Reshaping a nanobody against a dihydrofolate reductase

A glutamate sits on one strand of this target, offering its carboxylate to any binder that settles on the hydrophobic side chains nearby. The target is a dihydrofolate reductase from a marine sediment metagenome, and the binder was a nanobody of 121 residues. Every structure and every effect on binding described here came from prediction, with no laboratory measurement behind it.

The target sequence: MIVAVDHTGGYANGVTIPWSFEADLKHFKKVTAGNACIMGRKTYDDIANKRREQKPNFRVLLPYRTSYVISKSITEAQGAEVFPNVSAVLETLPNNNQEIYLLGGSRMWIQYLNRAKQIWMTIVPGKYKTNKKFPIEFMKDYEIVEGHKEETDQGELMFVRYVRKVTYYTIQVLDPTARKHLVEHFKERLIKTDSQGITFVEPQKGELKYVKRFGITKRQGLAIE

The starting nanobody: QVQLVESGGGSVQAGGSLRLSCAASGYTDSIIDTAWFRQAPGKGDERVAVINTGDGSTNYADSVKGRFTISQDNAKNTVYLQMNSLKPEDTALYYCASLSVDGNGGLNMNWGQGTQVTVSS

Predicted complex (target, then binder):
């Protein structure tokens, strides 16, 4: 996830972002370049309208990125691909090392804050009237891992990266048939398979009772290490 | 309006110790985490240590593990950074940043002006 907020966690007033910082735009481009960006319809409209002011006939919404718009009411978006939901986009993306950035808004962030690996957050200087806030109740599940300050003629920005806290579970499955079945069962929750065993995250209800027969080792960590 | 004030910086010889304080004032709300950053001459900012208020867990930059300890005093709204076995490479402006939630569910991120630490060889 990537977002710019004021000191109160506000990111918008209605459909308008009440600030513009060149340093934030450069940071946004640097973080997201070469990657997929998924956004809601209102976020798309804001970006596309600003993009048209500079280049009305643009063919790529965000240069050097692939843009996906979530909507059920439209079928086409200038410079982006339209999908009915985030899951549909994820099914079409290659299973590689490419990052997937959620640009918001709030419904998308609320839906995925428990599943996102990291949050790139820019805190902008100044006091703004905002009526849309970043959903903060989930930040207790995240840890700040890096940040830096940048002085501008409009004040000081702070760029921070939060990474989600996770518990890693490792089980030792000696039977090759059971091992193969469990690897397929964990799917996206599978972290690795090695000499230490099968490592996974986010156990489902009742799942730990089932797998404890293999011996469970657990470790606290970060979703990106 | 939350304010963070660092103190305890100064000059020490290599191998010495300092204790930094990050005092919070104006808080009416819950603190989620507090981190210490440092800004060295000619280098970018580095997250030195973090303490998570909910579970009390801590993490450290590899460069300071075993030498620095972050802790908190909830009664005083103060976070400490105990710095032992200081090296010239630890010379920097040290500042704290804190994430909190206000009574209206708003997110607040604040940081202090910093306190200078200078370690002589």
């Amino acid at each position: 996830m990537i977002v710019a907020v004021d000191h109160t966690g506000g990111y918008a007033n209605g459909v308008t972002i009440p600030w513009s910082f060149e340093a934030d735009l450069k940071h946004f481009k640097k973080v997201t370049a070469g990657n997929a960006c998924i956004m809601g319809r209102k976020t798309y409209d804001d970006i596309a309208n600003k993009r048209r002011e500079q280049k009305p006939n643009f063919r790529v919404l965000l240069p050097y990125r692939t843009s996906y718009v979530i909507s059920k009411s439209i079928t086409e978006a200038q410079g982006a691909e339209v999908f009915p939901n985030v899951s549909a986009v994820l099914e079409t993306l290659p299973n590689n090392n490419q990052e997937i950035y959620l640009l918001g808004g709030s419904r998308m962030w609320i839906q995925y804050l428990n599943r996102a690996k990291q949050i790139w957050m820019t805190i902008v200087p100044g006091k703004y009237k905002t009526n849309k806030k970043f959903p903060i109740e989930f930040m207790k599940d995240y840890e700040i891992v890096e940040g830096h300050k940048e002085e501008t003629d409009q004040g000081e920005l702070m760029f921070v990266r939060y990474v989600r806290k996770v518990t890693y579970y490792t089980i030792q499955v000696l039977d090759p048939t059971a091992r193969k079945h469990l690897v397929e069962h964990f799917k996206e929750r599978l972290i690795k398979t090695d000499s230490q065993g099968i490592t996974f995250v986010e156990p489902q209800k009742g799942e730990l009772k089932y797998v404890k027969r293999f011996g469970i080792t657990k470790r606290q960590g970060l979703a990106i290490e | 309006q939350v304010q963070l004030v660092e103190s305890g910086g100064g000059s020490v010889q290599a191998g010495g110790s300092l204790r930094l304080s990050c005092a919070a004032s104006g808080y009416t709300d819950s603190i989620i985490d507090t981190a210490w950053f440092r800004q060295a001459p000619g280098k970018g900012d580095e997250r030195v240590a973090v303490i998570n208020t909910g579970d009390g867990s801590t993490n450290y930059a590899d460069s300071v593990k075993g030498r620095f300890t972050i802790s908190q005093d909830n009664a005083k709204n103060t976070v400490y950074l105990q710095m032992n076995s200081l090296k010239p490479e630890d010379t920097a402006l040290y500042y704290c940043a804190s994430l909190s939630v206000d009574g209206n569910g708003g997110l607040n991120m604040n940081w202090g002006q910093g306190t200078q630490v200078t370690v002589s060889s």

Numbering runs sequentially along each chain, without an antibody scheme. That glutamate is Glu143, and at the start it formed hydrogen bonds with Asn52 and Asn59 in the binder's CDR2. The binder's framework lay along target residues Ile144 to Lys149, while CDR3 reached the target's His7 loop and the helical Ile136 and Met139.

The first mutant carried D33H in CDR1, where the aspartate only grazed the target's Tyr142, Ile144 and Tyr162. The predicted interaction with the target benefited. The histidine rested against Tyr162 and formed a hydrogen bond with it, so a polar ring probably suited this partly hydrophobic spot better than a carboxylate. Although binder Ile32 lost contact with target Met139, the edit was kept.

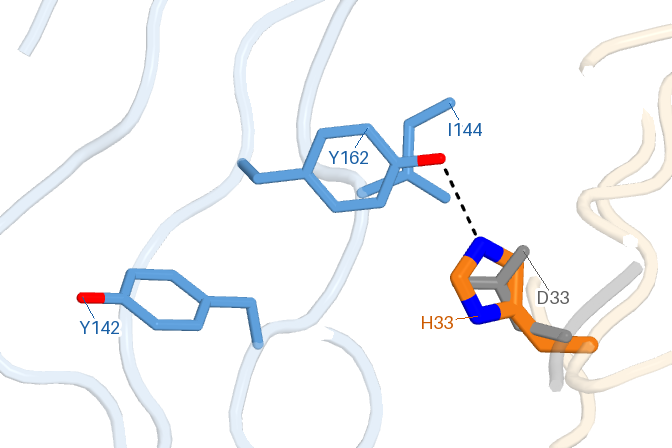
D33H is shown with the old side chain in gray, the new one in orange, and target Tyr142, Ile144 and Tyr162 in blue. Throughout, dashed lines are the polar contacts of just the one model drawn; some don't hold up in repeat predictions, and the text doesn't count them.

L107I+M109R changed CDR3. Leu107 had touched target Ile136 and made backbone hydrogen bonds to Thr8 and Gly9, while Met109 had bonded to target His7 and lain against Ile123 and Tyr162. Owing to these edits, the modelled complex weakened sharply. No reliable pose emerged. Burying arginine's charge in a hydrophobic pocket is a plausible cause, though neither edit was tested alone.

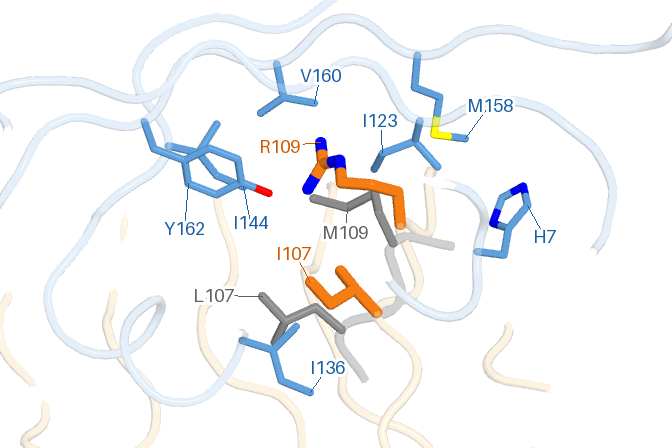
L107I+M109R is shown with target residues including His7, Ile123, Ile136 and Tyr162.

G106R replaced a CDR3 glycine that just brushed target Thr8. For predicted binding, it was essentially inconsequential. The arginine merely skimmed target Thr8 and Ile136, with some contacts gained and others lost elsewhere. This position seemed to lie at the rim of the interface, and the glycine stayed.

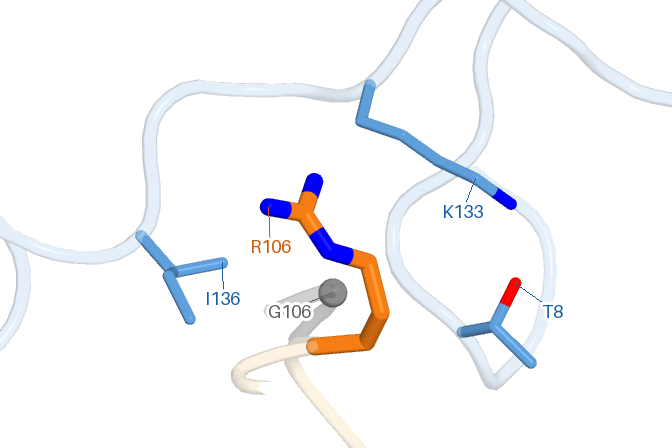
G106R is shown near target Thr8, Lys133 and Ile136.

L107P+N108H replaced the leucine that met target Thr8, Gly9 and Ile136, along with an asparagine that hardly reached His7 and Thr8. This mutant gained predicted affinity. Pro107 kept the Ile136 contact but gave up the backbone hydrogen bonds, and His108 only grazed His7. Elsewhere, binder His33, Ala35 and Asp55 picked up target Met139, Ile144 and Lys165 respectively, while some other hydrophobic contacts lapsed. Proline may have stiffened the loop in a useful shape, but the credit belonged to the pair, and both joined the best design so far.

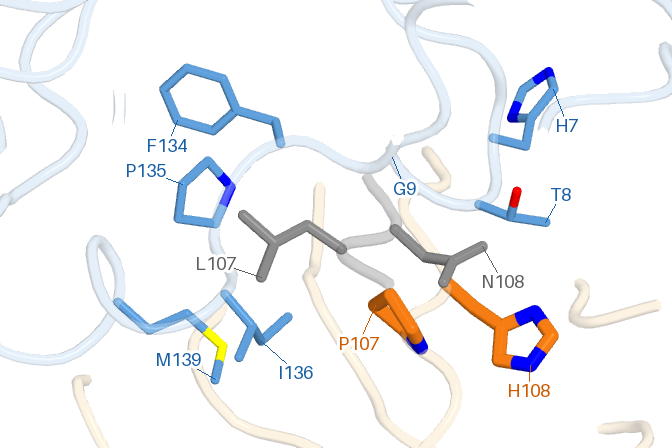
L107P+N108H is shown with target residues including His7, Thr8, Gly9 and Ile136.

In I32P+N110S, the CDR1 isoleucine had no lasting partner, whereas the CDR3 asparagine had a hydrogen bond to target His7. What the pair did to predicted binding was weaken it greatly. The nanobody could not be placed with confidence. Proline might have distorted CDR1, serine might have been too short to reach His7, or both.

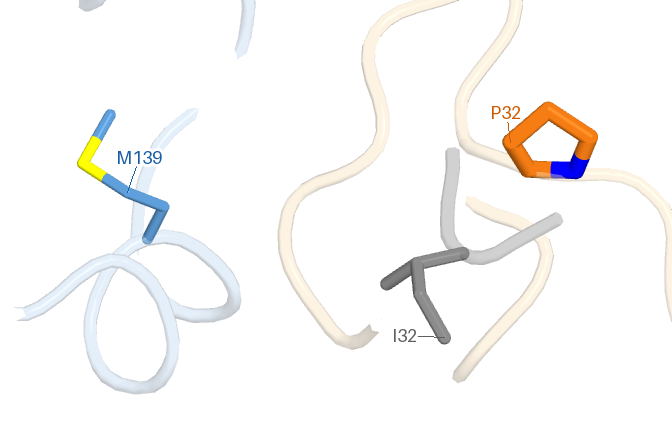
The I32P edit is shown beside target Met139.

H33F+S100T altered the histidine that touched target Met139 and Ile144 and bonded to Tyr162, plus a CDR3 serine without a steady contact. The modelled interaction suffered badly, leaving no dependable structure to inspect. Phenylalanine keeps a ring but cannot make histidine's hydrogen bond, which may have mattered, although the branched threonine could also have disturbed CDR3.

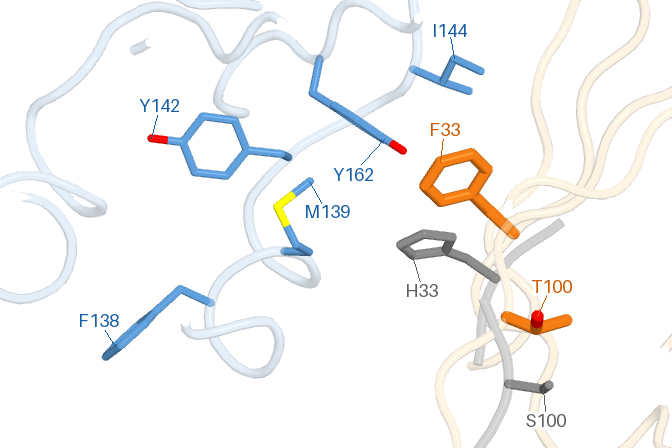
H33F+S100T is shown with target Phe138, Met139, Tyr142, Ile144 and Tyr162.

N59L exchanged the CDR2 asparagine that was hydrogen-bonded to target Glu143. Owing to this single edit, the predicted complex weakened severely, and its arrangement became uncertain. Leucine is close to asparagine in size, so the likely trouble was chemical: a carboxylate had lost a hydrogen-bond donor and acquired a greasy neighbor.

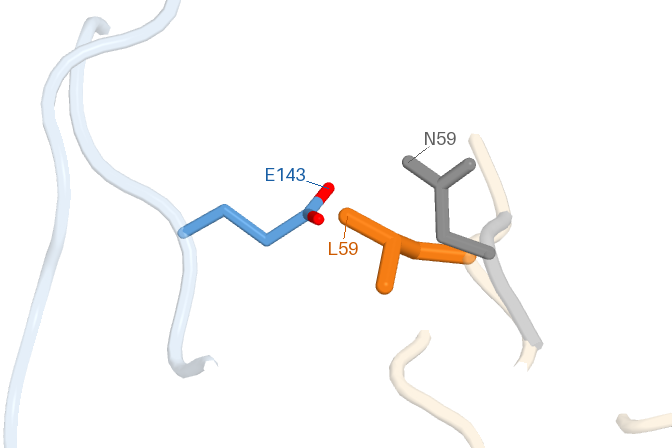
N59L is shown beside target Glu143, overlaid on the earlier design's pose.

I32L moved a branch point in the CDR1 side chain that had no consistent target contact. For computed binding, it was harmful. The leucine scarcely reached target Ile136. Binder His33 lost target Met139, binder Ala35 lost Ile144, and binder Met109 traded Met121 for Tyr162. The isoleucine may therefore have helped indirectly, by positioning its neighbors.

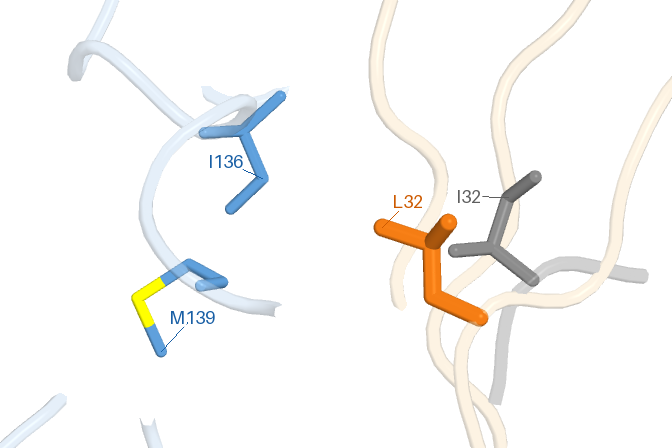
I32L is shown with target Ile136 and Met139.

D55N neutralized the CDR2 aspartate that formed a salt bridge with target Lys165. This mutant showed a large loss of predicted affinity and gave no trustworthy pose. Because asparagine has nearly the same shape, the charge was probably what mattered. The bridge alone may not explain so large a loss, since an earlier best design had managed without it.

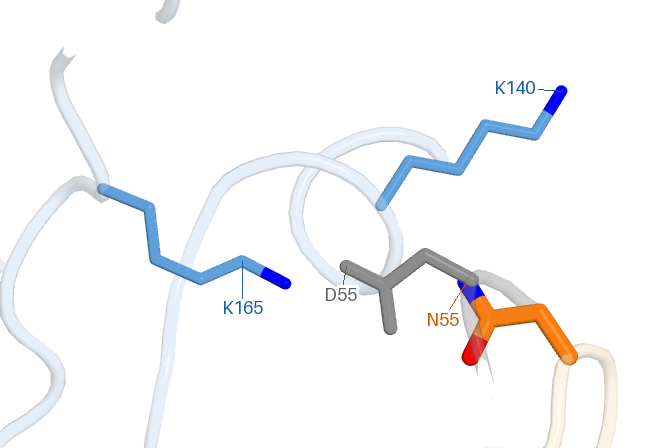
D55N is shown with target Lys140 and Lys165, overlaid on the earlier design's pose.

H33W+L99F enlarged both the histidine bonded to target Tyr162 and a CDR3 leucine resting on target Ile136 and Met139. What these edits did to modelled binding was weaken it drastically. No convincing complex was found. Both original residues touched Met139, so two larger side chains may have competed for the same space.

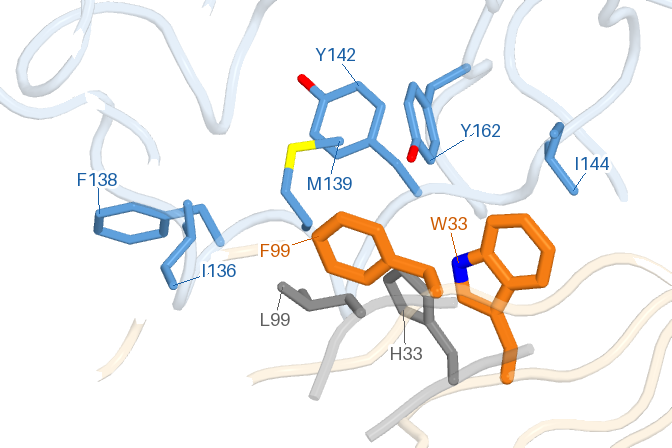
H33W+L99F is shown with target residues including Ile136, Met139, Ile144 and Tyr162.

A35Y+M109I changed an alanine lying against target Ile144 and the methionine that touched target Met121 and Ile123 while its backbone bonded to His7. The predicted interaction suffered heavily, and the binder's placement was left unresolved. Tyrosine may have been too big for the alanine's niche, and isoleucine, branched near the backbone, may have fitted poorly where methionine could bend.

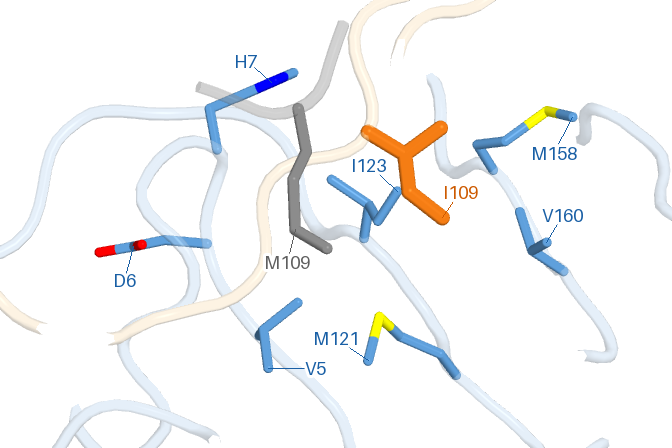
The M109I edit is overlaid on the earlier design's pose, among target residues including His7, Met121 and Ile123.

I32W+L99W put tryptophans in place of the isoleucine with no regular partner and the leucine on target Ile136 and Met139. Owing to the pair, the computed complex weakened greatly. Without a credible pose, crowding against the target's helical residues was only a guess, and neither edit could be singled out.

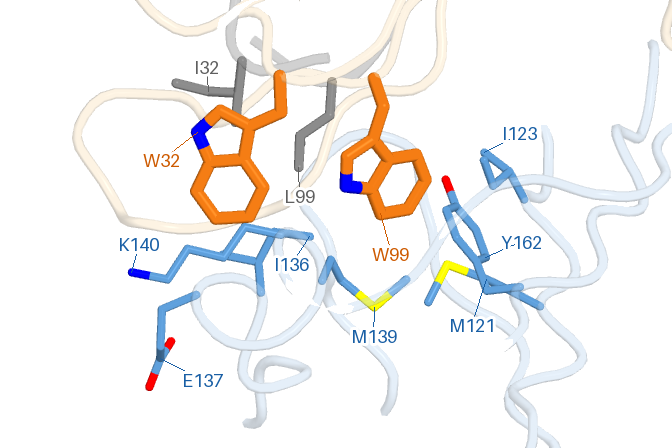
I32W+L99W is shown with target residues including Ile136, Met139, Lys140 and Tyr162.

N52Y+L99V shortened that same leucine and replaced a CDR2 asparagine that by now only brushed target Tyr142, Glu143 and Lys165. For predicted binding, the combination was harmful. Tyr52 bonded to the Tyr142 backbone and leaned on Glu143, but Val99 held only target Met139. The binder's Asp55 salt bridge also vanished, as did contacts made by its His33 and Ala35. Those losses apparently outweighed the new hydrogen bond, and the best design so far still carried just D33H+L107P+N108H.

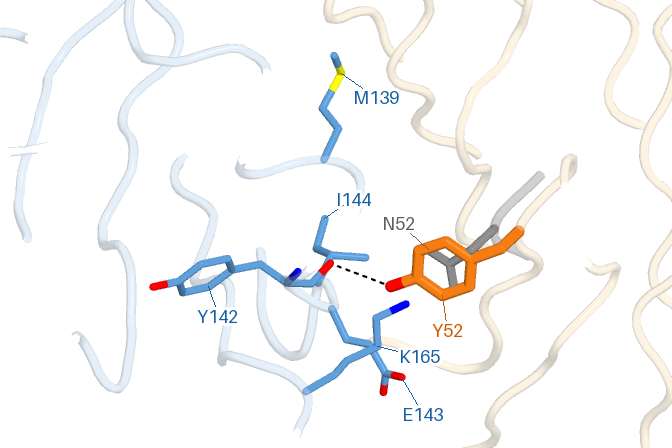
The N52Y edit is shown with target residues including Tyr142, Glu143 and Lys165.

V50Y+S57W enlarged two CDR2 residues, a valine against target Glu143 and a serine just within reach of target Lys165. This mutant gained predicted affinity. Tyr50 lay across target Glu143 and Ile144 and formed a hydrogen bond to the backbone of Tyr142. Trp57 bonded to Glu143 and covered target Lys165, Gln220 and Gly221. Rings bearing hydrogen-bond donors seemed to suit this mixed polar and hydrophobic surface. Binder His33 lost target Met139, but both edits were carried forward.

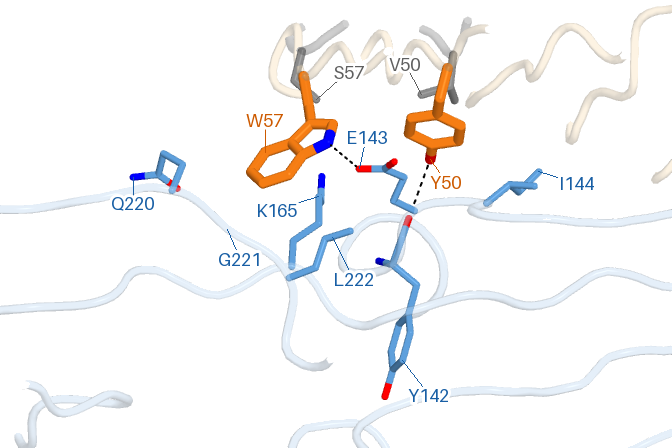
V50Y+S57W is shown with target residues including Tyr142, Glu143, Ile144, Lys165 and Gln220.

M109Y replaced the methionine, which now nestled among target Val5, Met121, Ile123 and Ile136. What it did to predicted binding was leave it about as it was. The tyrosine preserved the backbone bonds to target His7 and the contacts with Met121 and Ile123, exchanging Val5 and Ile136 for Gly9. It looked like an even trade, and methionine was retained.

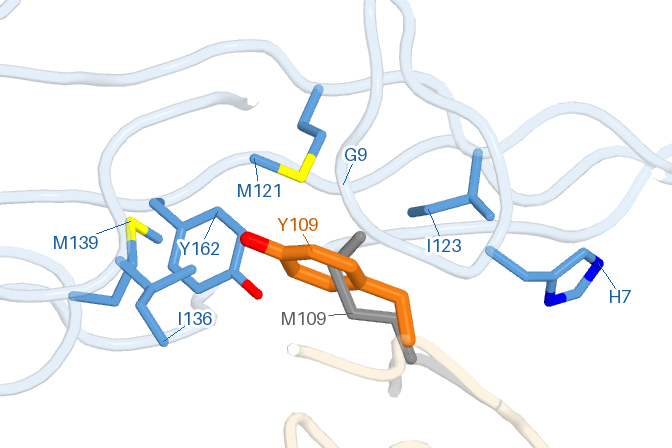
M109Y is shown with target residues including His7, Gly9, Met121 and Ile123.

A35V+Y50M changed two binder residues that both touched target Ile144, the tyrosine also engaging Glu143 and the Tyr142 backbone. The modelled interaction suffered severely, with no well-defined pose. Methionine could not reproduce the hydroxyl's hydrogen bond, but valine at position 50 had lacked it too and still allowed a complex. Crowding at position 35 may therefore have contributed.

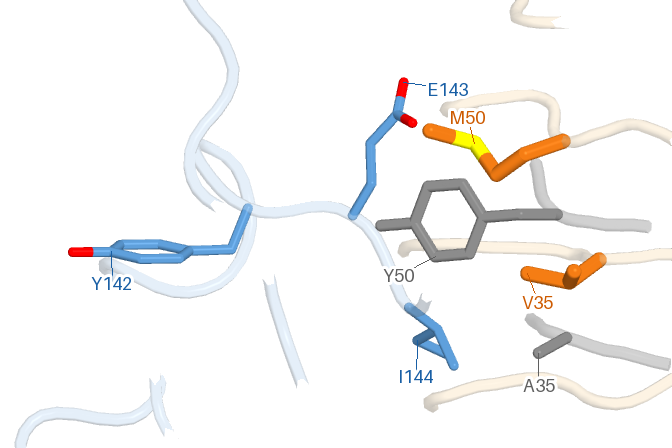
A35V+Y50M is shown with target Tyr142, Glu143 and Ile144.

W57S+M109Y removed the tryptophan spanning target Glu143, Lys165, Gln220 and Gly221, and again replaced the methionine beside target Met121 and Ile123. With these edits, the predicted complex stayed about as strong as before. Ser57 only grazed Lys165, and Tyr109 made the same contacts as it had alone. Since M109Y by itself was neutral, the tryptophan appeared dispensable despite its broad contact, suggesting that Tyr50 had supplied most of their joint gain. Neither edit was adopted.

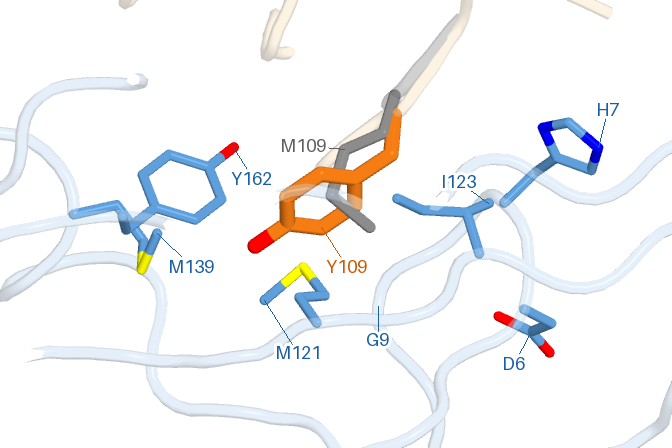
The M109Y edit is shown with target residues including Asp6, His7, Met121 and Ile123.

The best design overall carried D33H+V50Y+S57W+L107P+N108H. It was predicted to bind far better than the starting nanobody, and its interface was modelled with confidence.

Its sequence: QVQLVESGGGSVQAGGSLRLSCAASGYTDSIIHTAWFRQAPGKGDERVAYINTGDGWTNYADSVKGRFTISQDNAKNTVYLQMNSLKPEDTALYYCASLSVDGNGGPHMNWGQGTQVTVSS

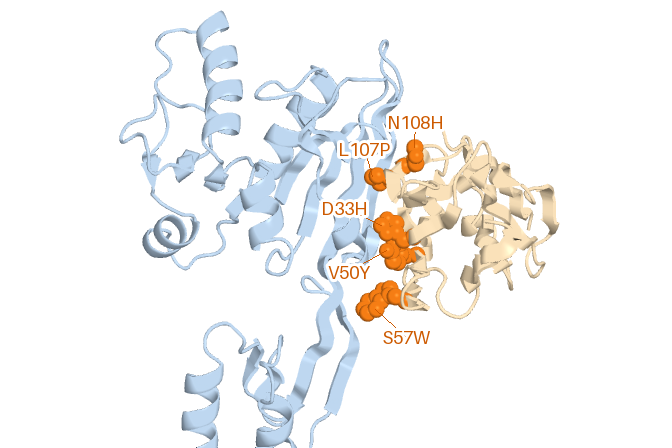
The whole final complex is shown with the target in pale blue, the binder in pale orange, and side chains that differ from the start as orange spheres.

So what did this target want from a binder? Around its Glu143 and Lys165, the predictions favored polar partners: a hydrogen-bonding asparagine at binder position 59, a negative charge at 55, and a tyrosine at 50 that could reach the target backbone. Tryptophan at 57 seemed optional. Against target Tyr162, they favored histidine at 33, a compact ring able to form a hydrogen bond.

On the hydrophobic side, the favored binder kept a small Ala35 against target Ile144 and set Leu99 and Pro107 against target Ile136, the proline accompanied by His108. Binder position 109 accepted methionine or tyrosine, with its backbone bonded to target His7, which binder Asn110 also engaged. The framework's Phe37, Asp45, Arg47, Tyr95 and Trp111 lay along the target's strands, though no edit tested them.

The predictions argued most directly against a hydrophobic residue at binder position 59, losing the charge at 55, or swapping Ile32 for leucine. With less certainty, because those edits came in pairs, they also discouraged added bulk at 35, phenylalanine or tryptophan at 33, resizing Leu99, and arginine or isoleucine at 109.